# Side-chain swaps in a nanobody against dUTP diphosphatase

The starting design is a nanobody (VHH) modelled against strands and loops of dUTP diphosphatase from Actinomycetes. All structures and binding effects here are predictions from evaluating computer-built interfaces, not measurements.

Target: MHISGKTNNISYAHTNDGGADLRSNEDTIICAGSQTLVHTGVRLAIPAGYVGLVCPRSGLALKHNITVMNAPGVIDANYRGEVCVILRNMDEQAFEIHEGDRIAQIVFLPYAHMQFEPVNELDSTERGDKGFGSSGIN

Starting nanobody: EVQLVESGGGLVQPGRSLTLSCAASGFTVEGAQLGWYRQAPGKQRELVAAIDNVSRSYADSVKGRFTISRDNAKNSIYLQMNSLRPEDTALYYCAAVVTFGGSRIYWGQGTQVTVSS

Structure prediction before any mutation:
């Protein structure tokens, strides 16, 4: 399956990877406890029926306390703008990003586009409206 | 337009001090993420110090010798460099991450610091 775009800073590292790496196209900083919009220069024509989800990299999260603030970042099929990454620094020291660093990953998935039909009542199920653990905290 | 103008560089002897200044225009330094970088010949540009409303951070190589500060009234940031060493020789850049509906980093043109006998 092919995707066209400006793709210099996006690639799969391995044949069976579920996520493609996104690389920064700039040097930048994220001060302690702050966030920075990081530019990649990546632009994609995602096929209709698919969505891109921008996700954190586990190495950055574990080793540097860096996450993607709005994870997963939703990239729609009709979006032709730059794929940017909102990185949040949860550490107590500033984090330096160098041009070419892998700062996030993107996963492409098929999605369902629902028609919303209002009704007065929902049908009954065994679960009903039971969520959040029906027995509570012991 | 966003501009950052560094000044205060020069030639100094080891052990001496310098203060670098960075005058900002086109945005307010209060609320921005700001930093000083340096680039020695043949080396990658490195973050030396960073400051925002909450925090200050320093590279290990300059901790205890360099101090970053901000003057909101003058819309400027500073780098106080004490106990300078020959390895501090570099082109020093002021940088700011500025939000105008999407964050961007802006760079000054740099000011040269040379530490030699």
């Amino acid at each position: 399956m092919h995707i066209s775009g400006k793709t210099n800073n996006i690639s799969y590292a391995h044949t069976n990877d579920g996520g493609a790496d996104l690389r920064s196209n700039e040097d930048t900083i994220i001060c302690a406890g702050s966030q920075t919009l990081v530019h990649t220069g990546v632009r994609l024509a995602i096929p209709a029926g698919y969505v891109g989800l921008v996700c954190p990299r586990s190495g950055l999260a574990l080793k540097h306390n860096i996450t993607v603030m709005n994870a997963p970042g939703v990239i729609d099929a009709n979006y032709r703008g730059e794929v940017c990454v909102i990185l949040r620094n949860m550490d107590e020291q500033a984090f330096e990003i160098h041009e070419g660093d892998r700062i996030a990953q993107i996963v492409f998935l098929p999605y369902a586009h629902m028609q919303f039909e209002p009704v007065n009542e929902l049908d009954s199920t065994e679960r009903g409206d039971k969520g959040f653990g029906s027995s509570g905290i012991n | 337009e966003v501009q950052l103008v560094e000044s205060g560089g020069g030639l100094v002897q080891p052990g001496r001090s310098l203060t670098l200044s960075c005058a900002a225009s086109g945005f307010t330094v209060e609320g921005a993420q700001l930093g000083w970088y340096r680039q020695a010949p043949g080396k990658q540009r490195e973050l030396v110090a960073a400051i925002d409303n909450v925090s200050r951070s320093y590279a290990d190589s300059v901790k205890g010798r360099f101090t970053i500060s901000r003057d909101n009234a003058k819309n400027s940031i500073y780098l106080q460099m004490n106990s300078l060493r020959p390895e501090d020789t570099a082109l020093y850049y002021c940088a700011a991450v500025v939000t105008f509906g999407g964050s961007r980093i802006y760079w000054g043109q740099g000011t040269q610091v040379t530490v030699s006998s």

Residues are numbered sequentially along each chain, with no antibody numbering scheme. All three of the nanobody's binding loops (CDRs) reach the target. In CDR1, Q33 lies against target C31 and hydrogen-bonds to T36 and the backbones of C31 and Q35. In CDR2, D52 meets target C31 and S34, while S57 meets Q93 and A94. In CDR3, S103 rests on target L37 and I105 on T28. From the framework, Y37 and L47 contact target E96, L47 also touches I29, Q44 touches H98, and W107 lies against D27, which forms a salt bridge with binder R45.

Each candidate makes one swap in the template, the best nanobody so far, and is compared with it.

1. S103E replaces the CDR3 serine that rests on target L37. Predicted affinity is far lower, and the model finds no reliable binding arrangement. A negative charge may be unwelcome near a surface that includes target E26 and D27.

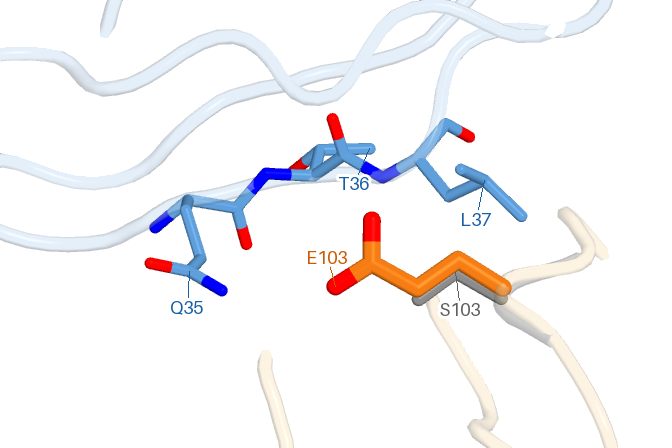
S103E overlaid on the template's pose, with the old side chain in gray, the new one in orange and target Q35, T36 and L37 in blue. Throughout, dashed lines are the polar contacts of just the one model drawn; the discussion ignores those that don't recur across predictions.

2. G35Y puts a tyrosine at a CDR1 glycine with no consistent target contact. The modelled interface deteriorates sharply, leaving the nanobody's placement uncertain. Glycine has no side chain, and there is probably no room for a ring here.

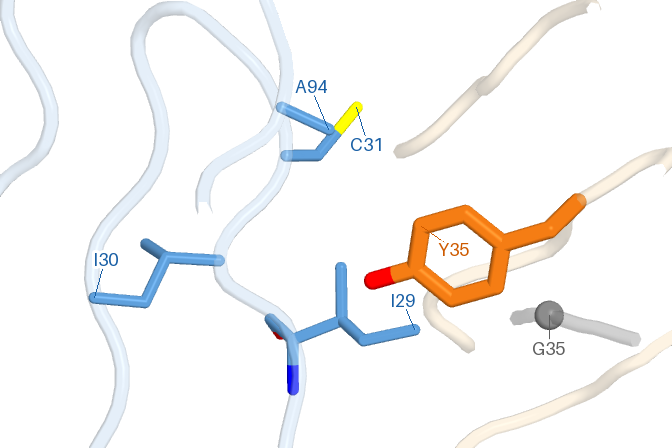
G35Y with target I29, I30, C31 and A94.

3. L34I exchanges a CDR1 leucine that grazes target I29 for its isomer. Predicted affinity is essentially unchanged, and the template keeps leucine. The isoleucine makes no lasting target contact, suggesting that this side chain contributes little directly.

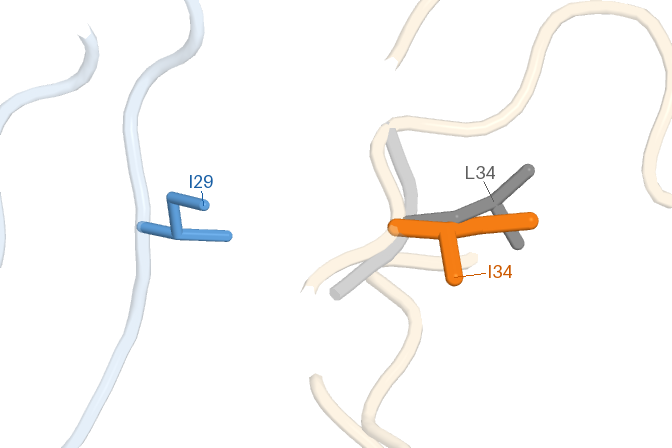
L34I with target I29.

4. S55L alters a CDR2 serine in slight contact with target C31 and A32. Predicted affinity is lower. No dependable pose emerges, so the cause is unclear, though this target loop may suit a small polar neighbor better than a bulky hydrophobic one.

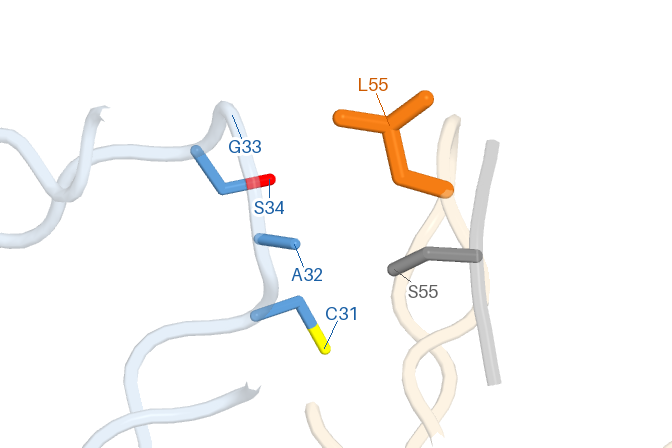
S55L with target C31, A32, G33 and S34.

5. R104L removes a CDR3 arginine that only brushes target H39. The modelled interface deteriorates greatly, and the complex has no well-defined arrangement. So faint a contact does not explain the loss, but the arginine's positive charge may complement the acidic site from a distance.

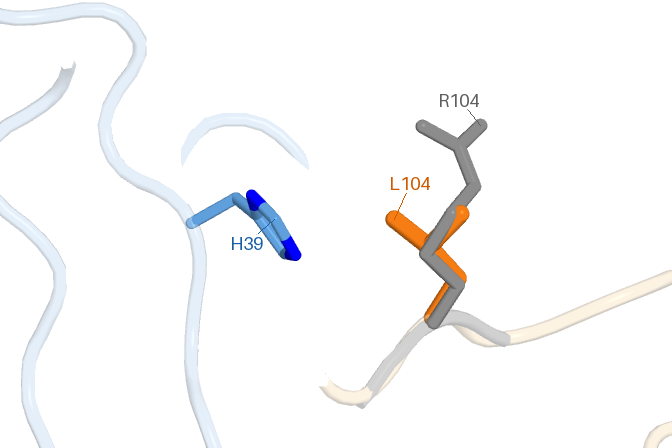
R104L overlaid on the template's pose, with target H39.

6. S57I replaces the CDR2 serine that sits against target Q93 and A94 and hydrogen-bonds to the A94 backbone. Predicted affinity is much lower, with no trustworthy pose. Isoleucine adds bulk and lacks a hydroxyl, and either difference could be responsible.

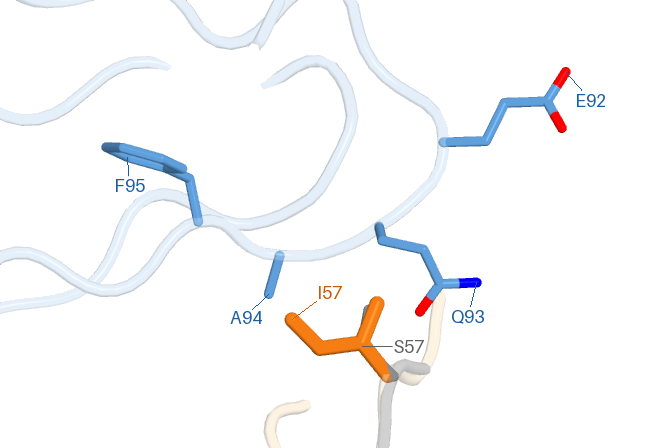
S57I overlaid on the template's pose, with target E92, Q93, A94 and F95.

7. Q33Y substitutes tyrosine for the CDR1 glutamine that hydrogen-bonds to target C31, Q35 and T36. The result is a far lower predicted affinity. The model cannot place this candidate with confidence, perhaps because a rigid ring does not fit where the flexible glutamine does.

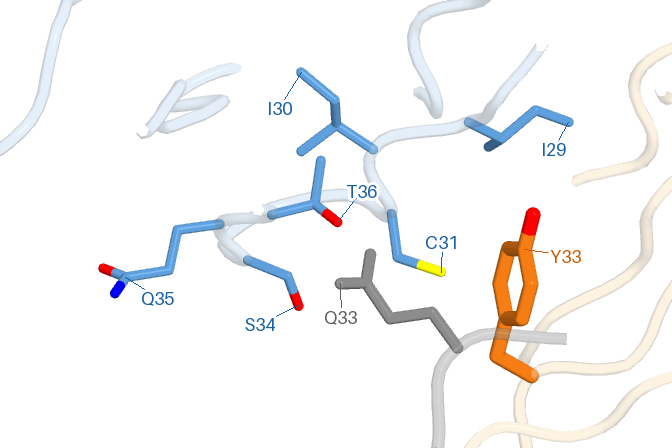
Q33Y with target I29, C31, Q35 and T36.

8. Y58R changes a CDR2 tyrosine that skims target Q93. Predicted affinity holds about level, and the swap is not kept. The nanobody shifts, gaining hydrogen bonds from Y37 to target E96 and from S55 to target A32 and S34, while Q33 loses its hold on target C31 and Q35. The gains and losses may cancel.

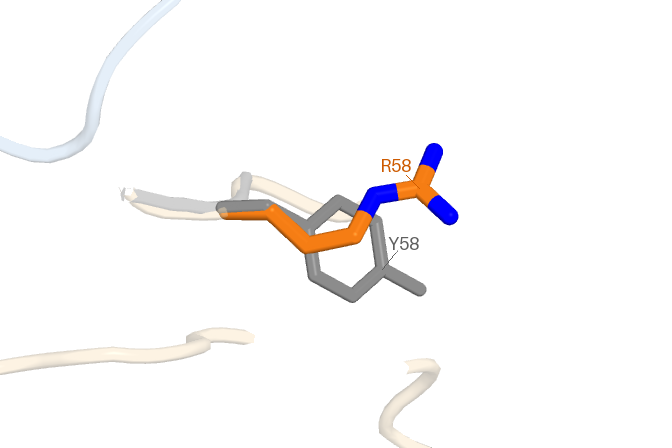
Y58R with the old binder overlaid on the new pose and no target residue near enough to draw.

9. S57L returns to the serine beside target Q93 and A94, this time with leucine. The modelled interface deteriorates severely, and no convincing pose is found. Two differently branched hydrophobic residues fare alike, which suggests a need for small size, a hydroxyl or both.

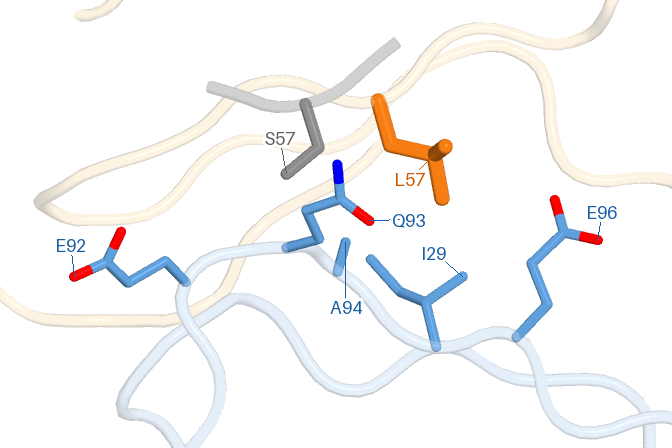
S57L with target I29, E92, Q93, A94 and E96.

10. Q33T shortens the glutamine that reaches target C31, Q35 and T36. Predicted affinity is higher, and this candidate becomes the template. T33 settles against target I29 as the nanobody shifts. Binder Y37 gains a hydrogen bond to target E96, and S55 bonds to target S34 and the A32 backbone. In exchange, L47 loses its contact with target I29 and its backbone bond to E96, and S57 leaves target Q93. The smaller side chain probably allows a better overall fit, consistent with tyrosine's poor showing here.

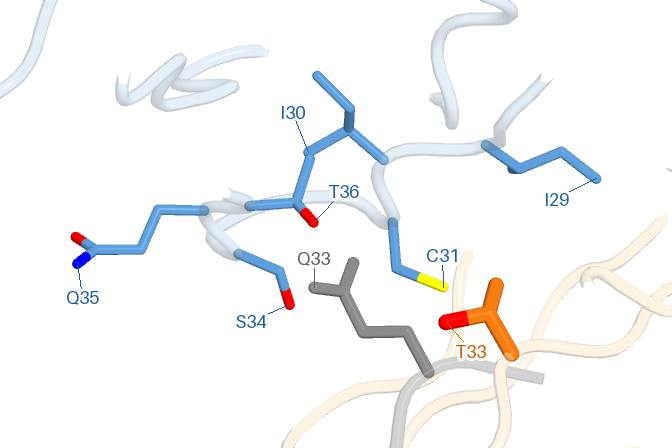
Q33T with target I29, C31, Q35 and T36.

11. V97I, made with T33 in place, enlarges a CDR3 valine lying against target T28 and I29. The modelled interface deteriorates. Of those two contacts, isoleucine retains only T28. Binder L47 regains target I29, but I105 loses it, and S103 loses its backbone bond to target D27. The extra carbon seems to nudge CDR3 out of position.

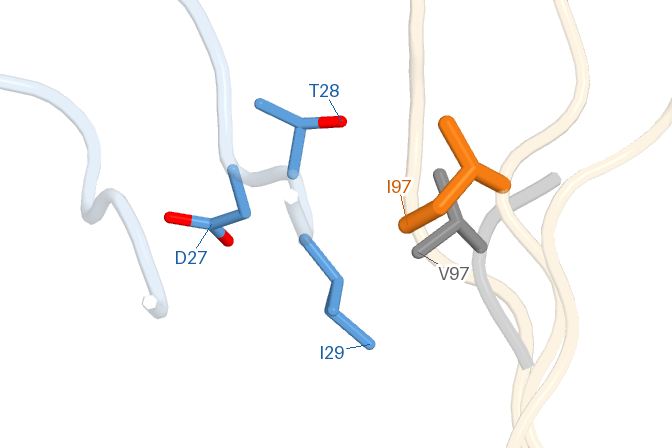
V97I with target D27, T28 and I29.

12. S103D changes a serine that, in the current template, touches target E26 and hydrogen-bonds through its backbone to E26 and to the D27 backbone. Predicted affinity is far lower. Aspartate keeps the E26 contacts and touches target T28, but loses the D27 bond and brings its negative charge close to E26. Repulsion is the likely cause, and would fit S103E too.

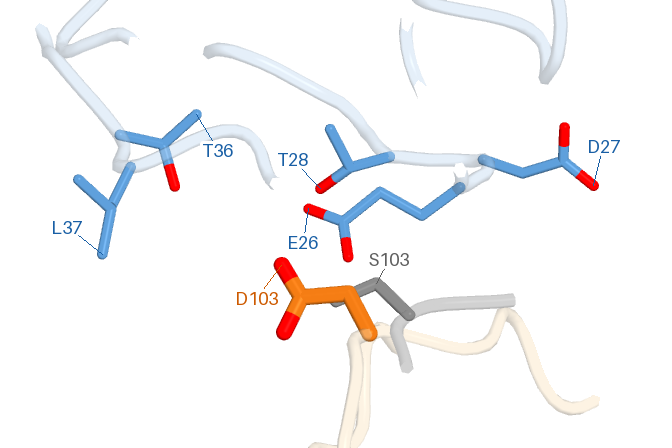
S103D with target E26, D27, T28, T36 and L37.

13. S103T adds a methyl group to the same serine beside target E26 and D27. There is no appreciable change in predicted affinity, so serine stays. Threonine touches and hydrogen-bonds to E26, which may offset the missing backbone bonds.

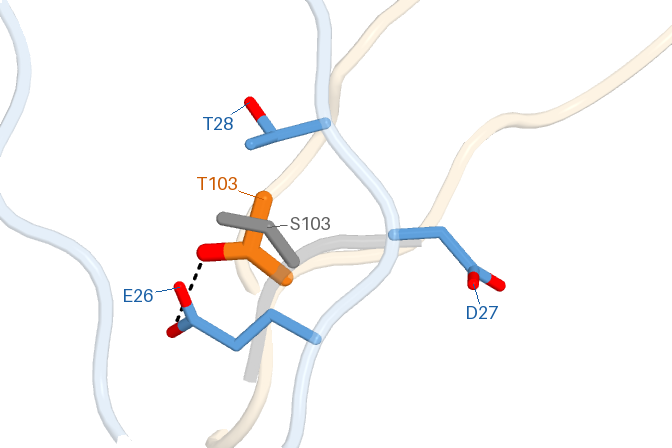
S103T with target E26, D27 and T28.

14. S55E replaces the serine now hydrogen-bonded to target S34 and the A32 backbone. This candidate has lower predicted affinity. Glutamate loses both bonds and only grazes target C31, A32 and S34. Together with S55L, this suggests that longer side chains fit this loop poorly, whether charged or hydrophobic.

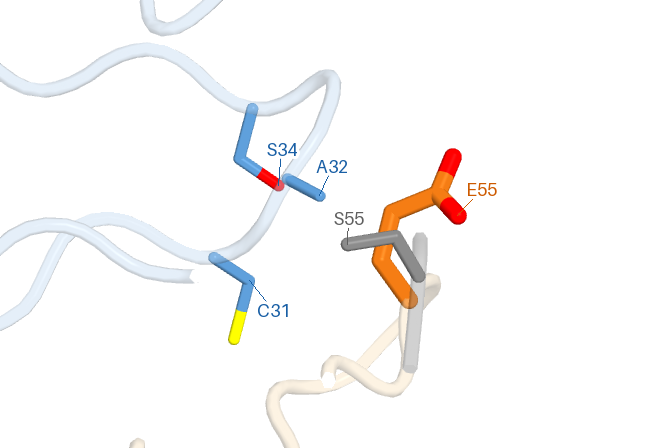
S55E with target C31, A32 and S34.

15. S103M puts a long, neutral side chain in place of the serine at target E26 and D27. The modelled interface is about as good as before, and the template stands. Methionine preserves both backbone bonds and lies against target E26 and T28. Charge therefore appears to matter more than size here.

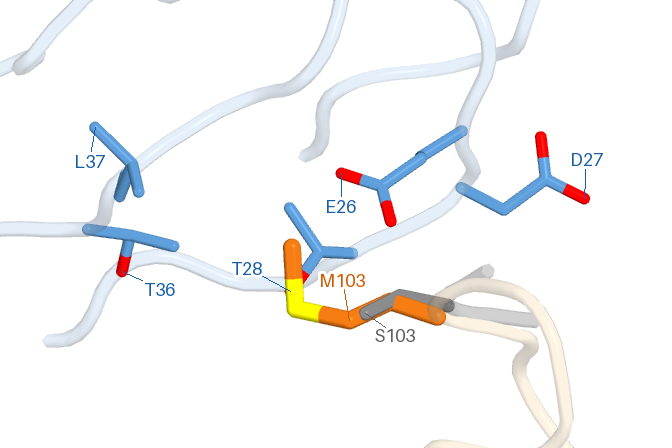
S103M with target E26, D27, T28, T36 and L37.

16. A50M lengthens a CDR2 alanine in light contact with target I29, C31 and A94. The modelled interface deteriorates drastically, and no credible pose remains. Those target residues probably bound a space too tight for methionine.

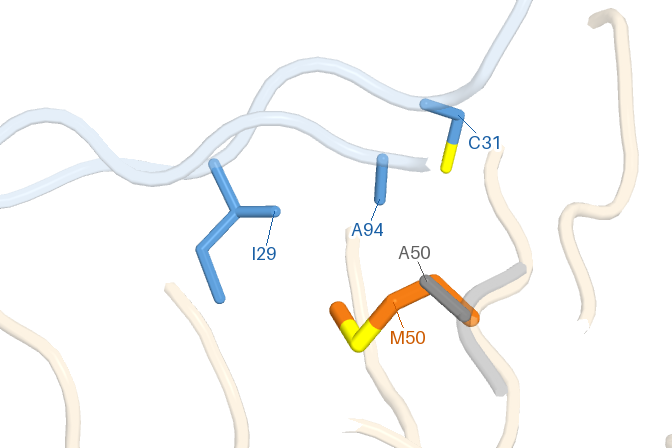
A50M with target I29, C31 and A94.

17. G102R places arginine at a CDR3 glycine that just reaches target E26. Predicted affinity is much higher, and the swap joins the template. R102 lies against target N25 and forms a salt bridge with E99. Its length and positive charge likely let it engage an acidic residue beyond glycine's reach.

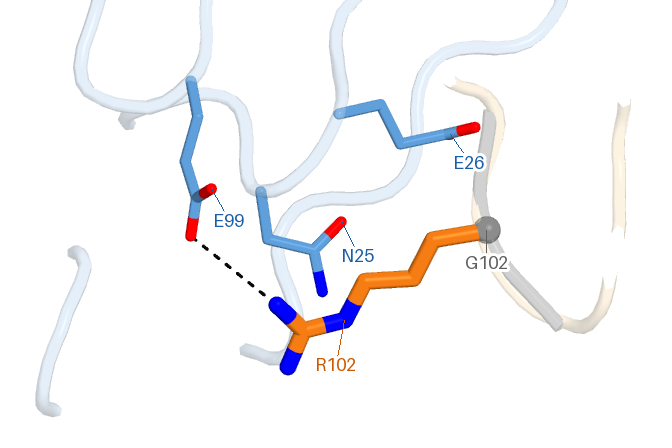
G102R with target N25, E26 and E99.

The best design of the series is Q33T+G102R, with far higher predicted affinity than the start and a confidently modelled interface.

Final nanobody: EVQLVESGGGLVQPGRSLTLSCAASGFTVEGATLGWYRQAPGKQRELVAAIDNVSRSYADSVKGRFTISRDNAKNSIYLQMNSLRPEDTALYYCAAVVTFGRSRIYWGQGTQVTVSS

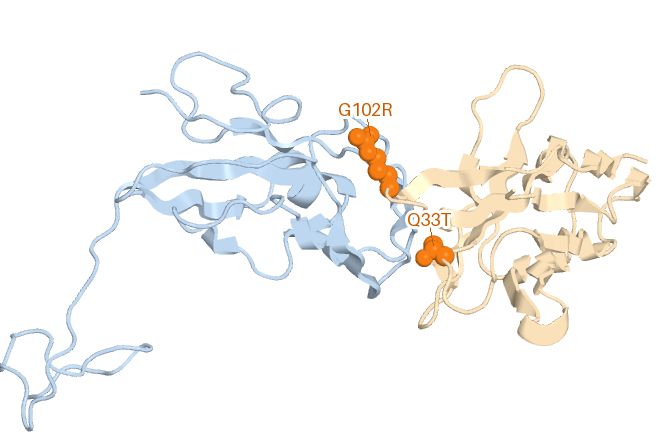
The whole final complex, with the target in pale blue, the binder in pale orange and the side chains from Q33T+G102R as orange spheres.

Against this target, the predictions favor a positively charged CDR3. Binder R102 and R104 both form salt bridges with target E99 and contact N25. Position 103 lies beside target E26 and D27, where neutral serine, threonine and methionine are comparable and acidic residues are strongly disfavored.

Around target I29, the models prefer compact binder side chains: threonine at 33, glycine at 35, alanine at 50 and valine at 97. In CDR2 they favor small polar serines at 55 and 57, both hydrogen-bonded to the target's A32 backbone in the final complex. Further contacts come from binder positions that no candidate varies: Y37 and L47 on target I29 and E96, D52 on C31 and S34, D60 on Q93, K63 on E92, and I105 along D27 to I29.

The predictions argue against losing the charge at 104, putting an acid at 103, or adding bulk at the compact positions and the CDR2 serines, even where the existing residue makes little contact.